Our target was ferrous iron transport protein A from the Bacteroidota/Chlorobiota group, a small protein involved in bacterial iron uptake. Our binder was a nanobody.

Here is the target: MEKRTLDNAKKGRYITILGLPQGMVKVQMIRLGISEGDRIFCLERLPGGTVVIQKNRQEIAMGYELARQILISEDL

And the starting nanobody: QVQLVESGGGLVQAGGSLRLSCAASGRTSSIDIVGWFRQAPGKERESVAAIRLSTGTAHYADSVKGRFTISRDNSKNTVYLQMNSLKPEDTAVYYCAALPRDGDGYIYVKLYWGQGTQVTVSS

This is the structural model for those sequences.
Amino acid sequence: MEKRTLDNAKKGRYITILGLPQGMVKVQMIRLGISEGDRIFCLERLPGGTVVIQKNRQEIAMGYELARQILISEDL
Amino acid sequence: QVQLVESGGGLVQAGGSLRLSCAASGRTSSIDIVGWFRQAPGKERESVAAIRLSTGTAHYADSVKGRFTISRDNSKNTVYLQMNSLKPEDTAVYYCAALPRDGDGYIYVKLYWGQGTQVTVSS
């Protein structure tokens, strides 16, 4: 298992959330149904570091500044 | 609550230029990032360029750097993609996507997609 941040996730792969940043962002992600331990799909990447994830058919995008704070592991 | 309409596509010879437009309507004040994507027949959709509307900061895929320029006109709620030095490999349907900001963070809960505009580059 290789530790990385979400801004480095590869399009078309599943990842597991290992850590969320503290504060309001964490609360909002939990309200959207995303918590530590969740397996999610990396749907798209934009130039500049924005990452689009998908869970339960919901698309959620996170900009680079947030994505680089989210710890993930890639499925092997 | 946001609608996007792409325009400006067409047939062009290799080495030529096109300018694509992505016009937004609806609740456009919340849009923070606009991106351009493309999908060629039989290929996966790929990202091309993105711009943050508040700062004008732009980023590009390696395959288009130096040839494509993304820009904005906030007064018209429109984002442009100037495509120069076009190659047959640039042939694709081009889509814009808008990422509205949700709250104070960098979380964008719903992506809005346009319907696409065809760009065909002949050799």

We will number each chain sequentially, without an antibody scheme. All structures and outcomes were computed, and none came from the bench.

The site spanned the target's strands, including Glu44, Leu46, Val52, Glu59 and Ala61, and a helical patch carrying Gln28, Met29, Leu32 and Leu66. The nanobody's CDR3 loop reached both regions and formed backbone hydrogen bonds with target Ala61 and Gly63. In the framework, Phe37 rested on target Glu44 and Leu46, while the nanobody's Arg45 made a salt bridge to that same glutamate.

Each candidate was compared with the parent, meaning the best design up to that point.

## Candidate 1

We began with p.Leu99Tyr + p.Ile107Thr, and predicted affinity was lower. In the parent's CDR3, Leu99 lay against target Leu46 and Ala61, and Ile107 against target Gln28, Met29 and Leu66. The candidate could not be placed reliably. Both edits brought hydroxyls to largely greasy surfaces, so either could have been responsible.

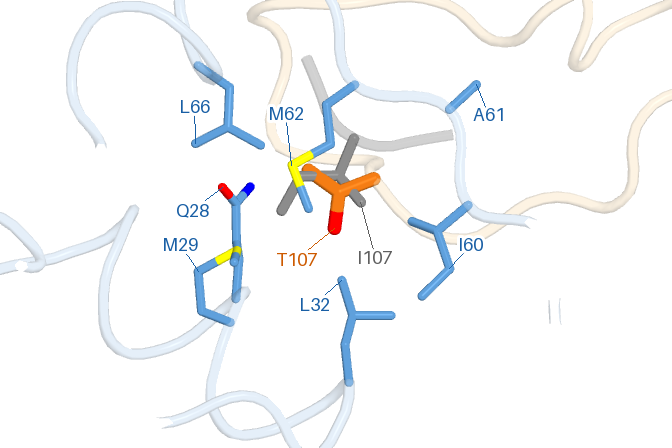
The p.Ile107Thr edit, with the old side chain gray, the new one orange, and target residues including Gln28, Met29 and Leu66 blue. Here and below, any dashes link polar atoms that lie close in one sampled model; the discussion ignores those that don't recur across predictions.

## Candidate 2

With p.Thr55Ser, predicted affinity was about the same. This CDR2 position made no lasting target contact with either residue, so the lost methyl group probably had little to do. The parent stayed.

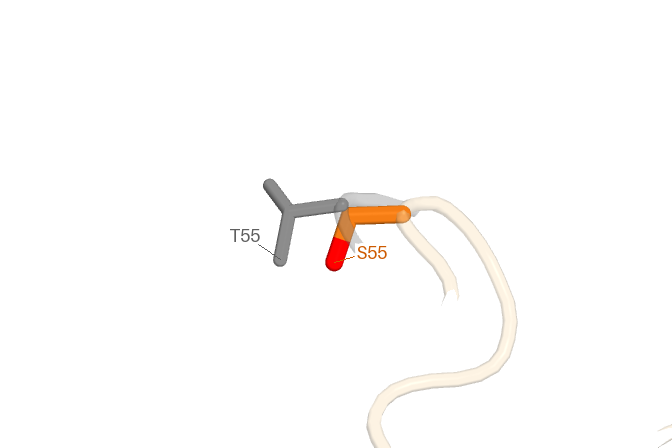
The p.Thr55Ser edit, with no target residue near enough to draw.

## Candidate 3

Next, p.Gly35Ser + p.Leu111Glu gave a far poorer predicted binder. Gly35 in CDR1 had no steady contact, whereas Leu111 in CDR3 leaned on target Val52. No dependable pose emerged. A negative charge between that valine and target Glu59 was plausibly costly, although the serine may have contributed.

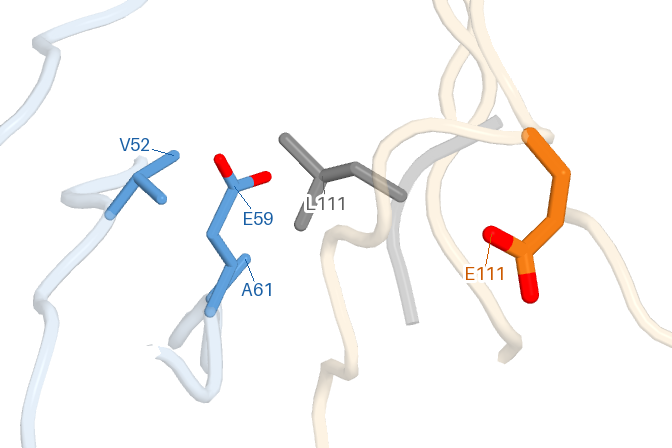
The p.Leu111Glu edit, overlaid on the parent's pose beside target Val52, Glu59 and Ala61.

## Candidate 4

For p.Gly35Ile alone, predicted affinity was far lower, and the binding pose became uncertain. Notice that the glycine had no steady contact to lose. Perhaps its value was the room it left, which a branched side chain would crowd.

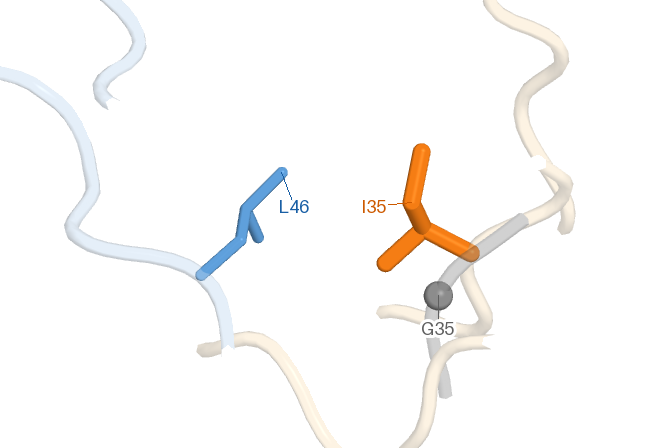
The p.Gly35Ile edit near target Leu46.

## Candidate 5

The pair p.Tyr106Leu + p.Ile107Thr made a poorer predicted binder. The parent's Tyr106 lay on target Glu65 and Leu66 and bonded through its backbone to Gly63. We had no trustworthy view of the new contacts. Threonine at 107 had now appeared in two setbacks, suggesting a cost to losing hydrophobic bulk, but neither candidate isolated it.

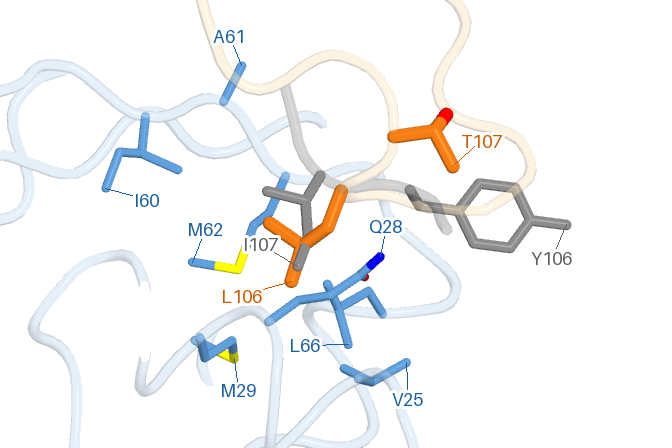
The edits p.Tyr106Leu + p.Ile107Thr, with target Gln28, Met29 and Leu66.

## Candidate 6

Predicted affinity was lower with p.Leu111His. The leucine had offered target Val52 a nonpolar partner, and the histidine variant had no convincing placement. A polar, rigid ring probably suited that spot less well.

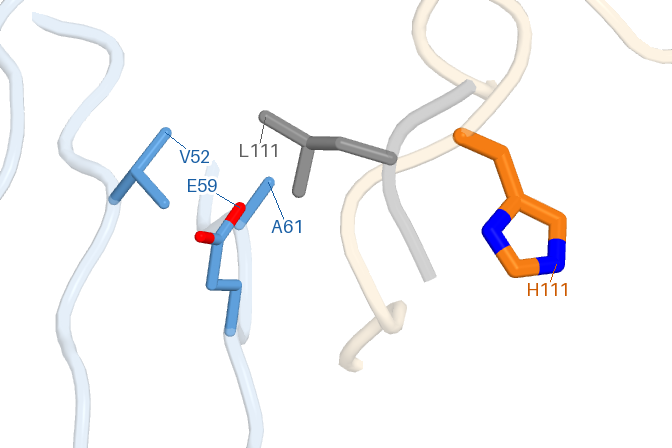
The p.Leu111His edit beside target Val52, Glu59 and Ala61.

## Candidate 7

The edit p.Val109Gly left predicted affinity essentially unchanged. In CDR3, the valine's contact with target Leu32 gave way to a backbone hydrogen bond with target Ala61, while nanobody Leu99 lost touch with target Leu46. Gains and losses may have cancelled, and the parent was retained.

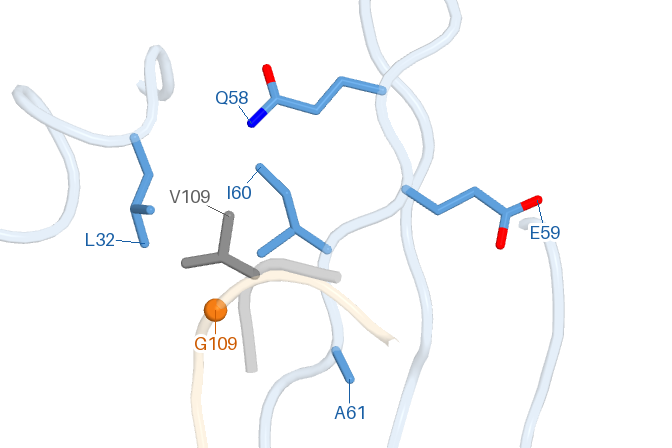
The p.Val109Gly edit, with target Leu32 and Gln58 through Ala61.

## Candidate 8

With p.Leu99Gln + p.Lys110Asn, we got a poorer predicted binder, without a reliable pose. The parent's Lys110 only grazed target Glu59, while its Leu99 covered target Leu46 and Ala61. An amide on that hydrophobic surface was one possible cost; losing a positive charge near the glutamate was another.

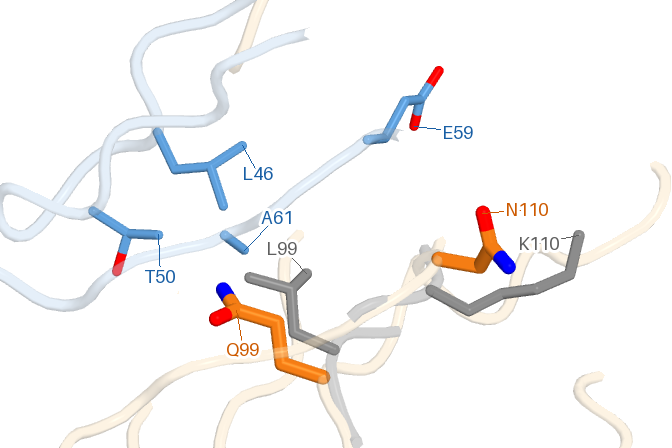
The edits p.Leu99Gln + p.Lys110Asn, with target Leu46, Thr50, Glu59 and Ala61.

## Candidate 9

In CDR1, p.Ile33Leu produced a comparable predicted binder. The isoleucine had brushed target Thr50, and leucine settled against both Thr50 and Leu46. However, nanobody Leu99 lost target Leu46, and nanobody Val109 lost target Leu32. Packing seemed merely redistributed, and the edit was not kept.

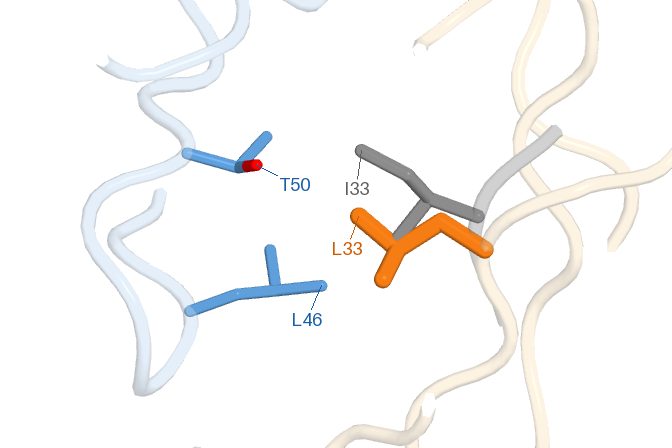
The p.Ile33Leu edit beside target Leu46 and Thr50.

## Candidate 10

Predicted affinity hardly moved with p.Leu53Trp. Neither side chain at this CDR2 position engaged the target steadily. Nanobody Arg52 gained a salt bridge to target Glu65, while the nanobody's Leu99 came away from target Leu46. So a new salt bridge was not enough to replace the parent.

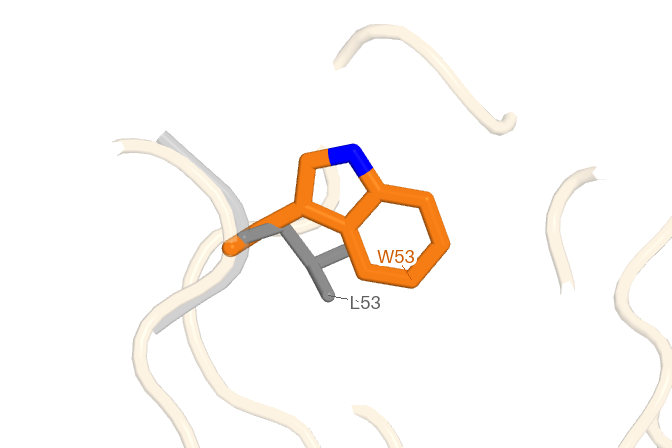
The p.Leu53Trp edit, with no target residue within drawing range.

## Candidate 11

Then came p.Ala50Val + p.Ile107Leu, with lower predicted affinity. Ala50 in CDR2 had skimmed target Leu46 and Pro47, and Ile107 had occupied the helical patch. The new arrangement was uncertain. Since both edits stayed hydrophobic, shape or crowding at either position seemed the likelier explanation.

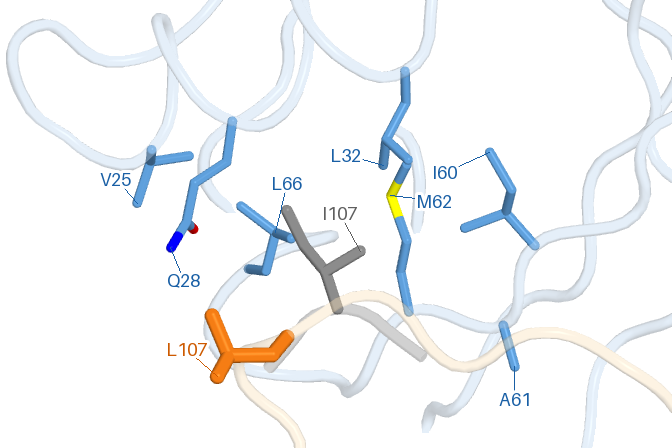
The p.Ile107Leu edit among target Val25, Gln28, Leu32 and Leu66.

## Candidate 12

The edit p.Leu111Tyr yielded a poorer predicted binder. The leucine had touched target Val52, but with tyrosine no clear pose was found. Taken with histidine, this suggested that rings fitted badly here.

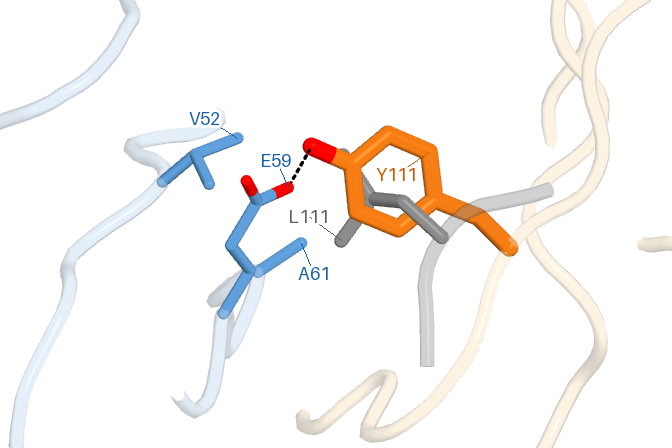
The p.Leu111Tyr edit near target Val52, Glu59 and Ala61.

## Candidate 13

With p.Tyr106Asp + p.Leu111Val, predicted affinity was far higher, and this became the parent. Asp106 kept the backbone bond to target Gly63 and nestled against it, giving up the tyrosine's contacts with target Glu65 and Leu66. Val111 held on to target Val52 and also reached Glu59. Elsewhere, nanobody Asp102 gained a backbone hydrogen bond to target Gln28.

Smaller side chains may have let CDR3 sit more comfortably along the target's strand, but we could not divide the credit between the edits.

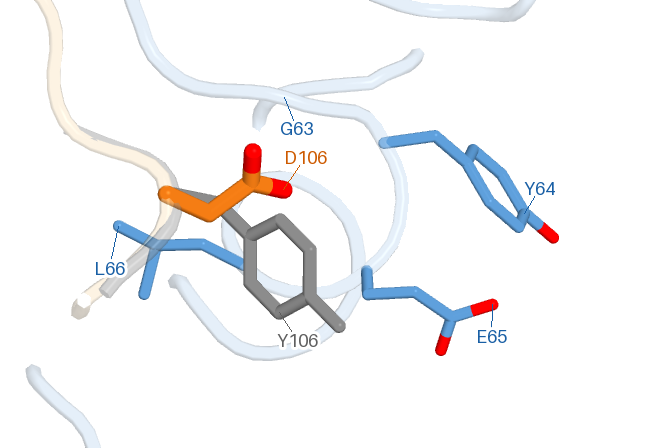
The p.Tyr106Asp edit, with target Gly63 through Leu66.

## Candidate 14

On that parent, p.His59Met + p.Ile107Ser made a far poorer predicted binder that could not be positioned with confidence. His59 in CDR2 had rested on target Pro47 and Gly48, and Ile107 on target Gln28 and Leu66. Serine offers little hydrophobic surface and methionine lacks a flat ring, so two separate footholds may have suffered at once.

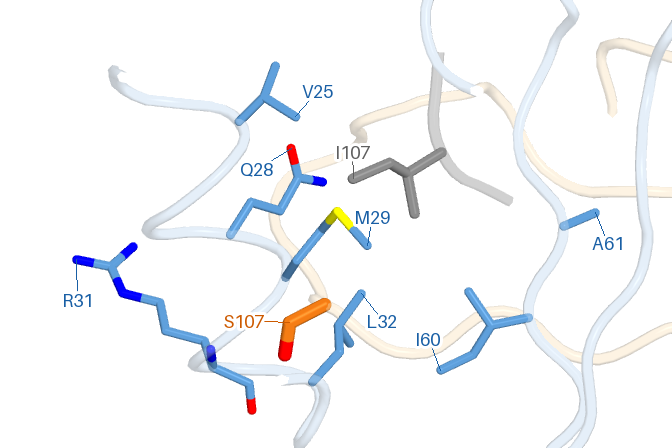
The p.Ile107Ser edit, overlaid on the parent's pose near target Val25, Gln28, Met29 and Leu32.

## Candidate 15

Predicted affinity was higher with p.Pro100Ala + p.Val109Gly, and both edits were carried forward. CDR3 position 100 had no steady contact before or after, and Gly109 only brushed target Leu32, where valine had packed. The gains lay elsewhere: nanobody Asp102 met target Leu32, and framework Trp113 hydrogen-bonded to target Glu59. Meanwhile, nanobody Lys110 lost a backbone bond to that glutamate, and Val111 left target Val52.

Removing proline and adding glycine both loosen a backbone, which may have let the loop resettle. Glycine alone had been neutral, but on a different parent, so we could not simply credit alanine.

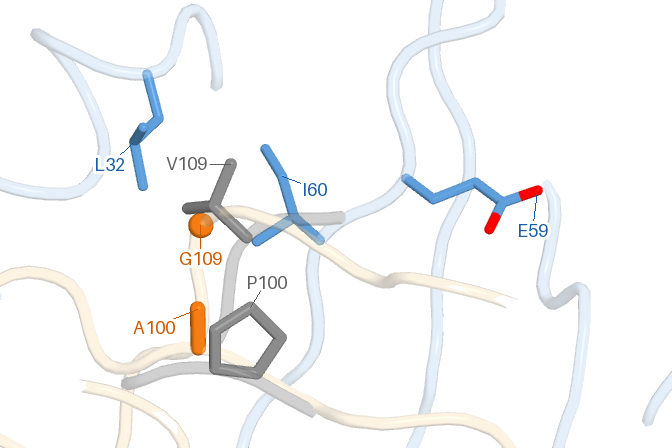
The edits p.Pro100Ala + p.Val109Gly, with target Leu32, Glu59 and Ile60.

## Candidate 16

After p.Gly109Ser, predicted affinity was much the same. Serine picked up contact with target Leu32 as nanobody Asp102 lost it, apparently an even trade. Glycine stayed.

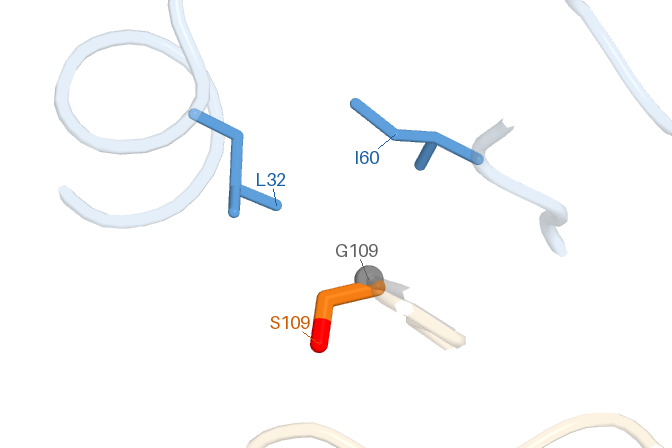
The p.Gly109Ser edit beside target Leu32 and Ile60.

## Candidate 17

The pair p.Asp106Tyr + p.Val111Leu restored two starting residues, and predicted affinity was far lower. Tyrosine returned to target Glu65 and Leu66, and leucine to target Val52. Nanobody Tyr108 even gained contact with target Met62. But framework Arg45 and Trp113 stopped packing against target Glu44, and nanobody Asp102 left target Leu32. One or both larger residues may have bought local contact at the expense of the overall fit.

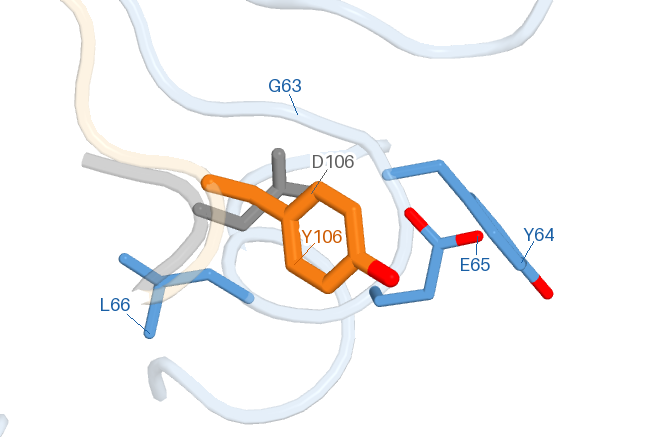
The p.Asp106Tyr edit, with target Gly63 through Leu66.

## Candidate 18

The single edit p.Asp102Tyr gave a better predicted binder, which became the parent. In CDR3, aspartate had touched target Leu32, whereas tyrosine lay against both Leu32 and Gln28. Here we could credit one edit. A broad, uncharged ring probably suited that partly hydrophobic helix face better than a short carboxylate.

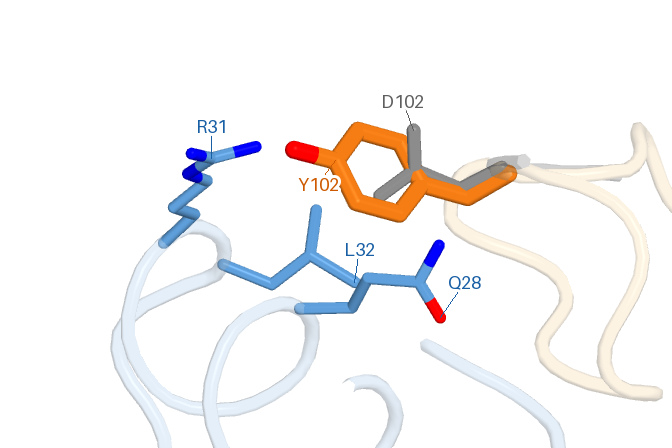
The p.Asp102Tyr edit beside target Gln28, Arg31 and Leu32.

## Candidate 19

With p.Tyr102Thr + p.Asp106Ser, predicted affinity was lower. Thr102 lost target Gln28 and scarcely reached Leu32. Ser106 preserved the contacts with target Gly63 and added a hydrogen bond to target Glu65. The missing ring therefore looked the likelier cause, although losing the aspartate's charge could also have mattered.

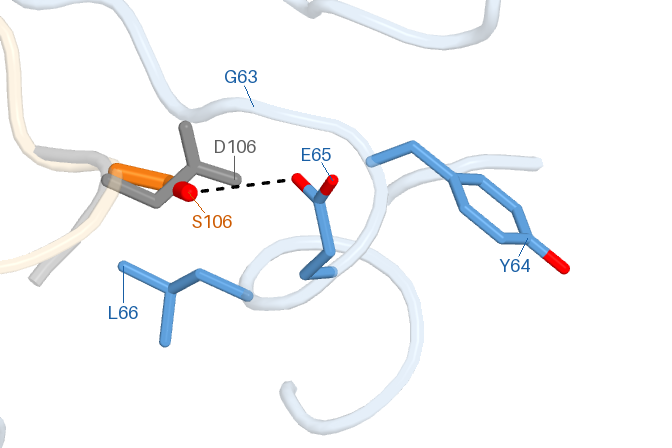
The p.Asp106Ser edit, with target Gly63 through Leu66.

## The resulting design

The best design overall was candidate 18, carrying p.Pro100Ala + p.Asp102Tyr + p.Tyr106Asp + p.Val109Gly + p.Leu111Val, all in CDR3. Its predicted affinity was far higher than the starting nanobody's, and its interface was modelled with confidence.

Here is its sequence: QVQLVESGGGLVQAGGSLRLSCAASGRTSSIDIVGWFRQAPGKERESVAAIRLSTGTAHYADSVKGRFTISRDNSKNTVYLQMNSLKPEDTAVYYCAALARYGDGDIYGKVYWGQGTQVTVSS

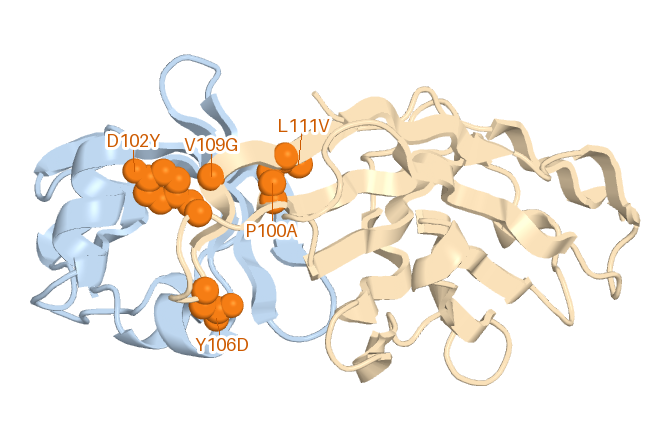
The final complex, with the target pale blue, the nanobody pale orange, and side chains that differ from the start as orange spheres.

So what did this target want? The predictions favored a CDR3 whose backbone, at Asp106 and Tyr108, bonded to target Gly63 and Ala61. Around it, they favored hydrophobic Ile107 against target Val25, Gln28, Met29 and Leu66, Leu99 against target Ala61, and an aromatic ring at 102 over target Gln28 and Leu32. Compact Asp106 and Val111 were favored as a pair, as were Ala100 and Gly109.

Outside that loop, nanobody Phe37, Arg45, Ser47, Ala50, His59 and Trp113 held the target stretch from Glu44 to Gly48 through packing, hydrogen bonding and a salt bridge, although most of them were never varied.

The predictions argued against bulk at nanobody position 35 and rings at 111. Less certainly, because those edits came in pairs, they also disfavored a negative charge at 111, polar groups at 99, and replacing the isoleucine at 107.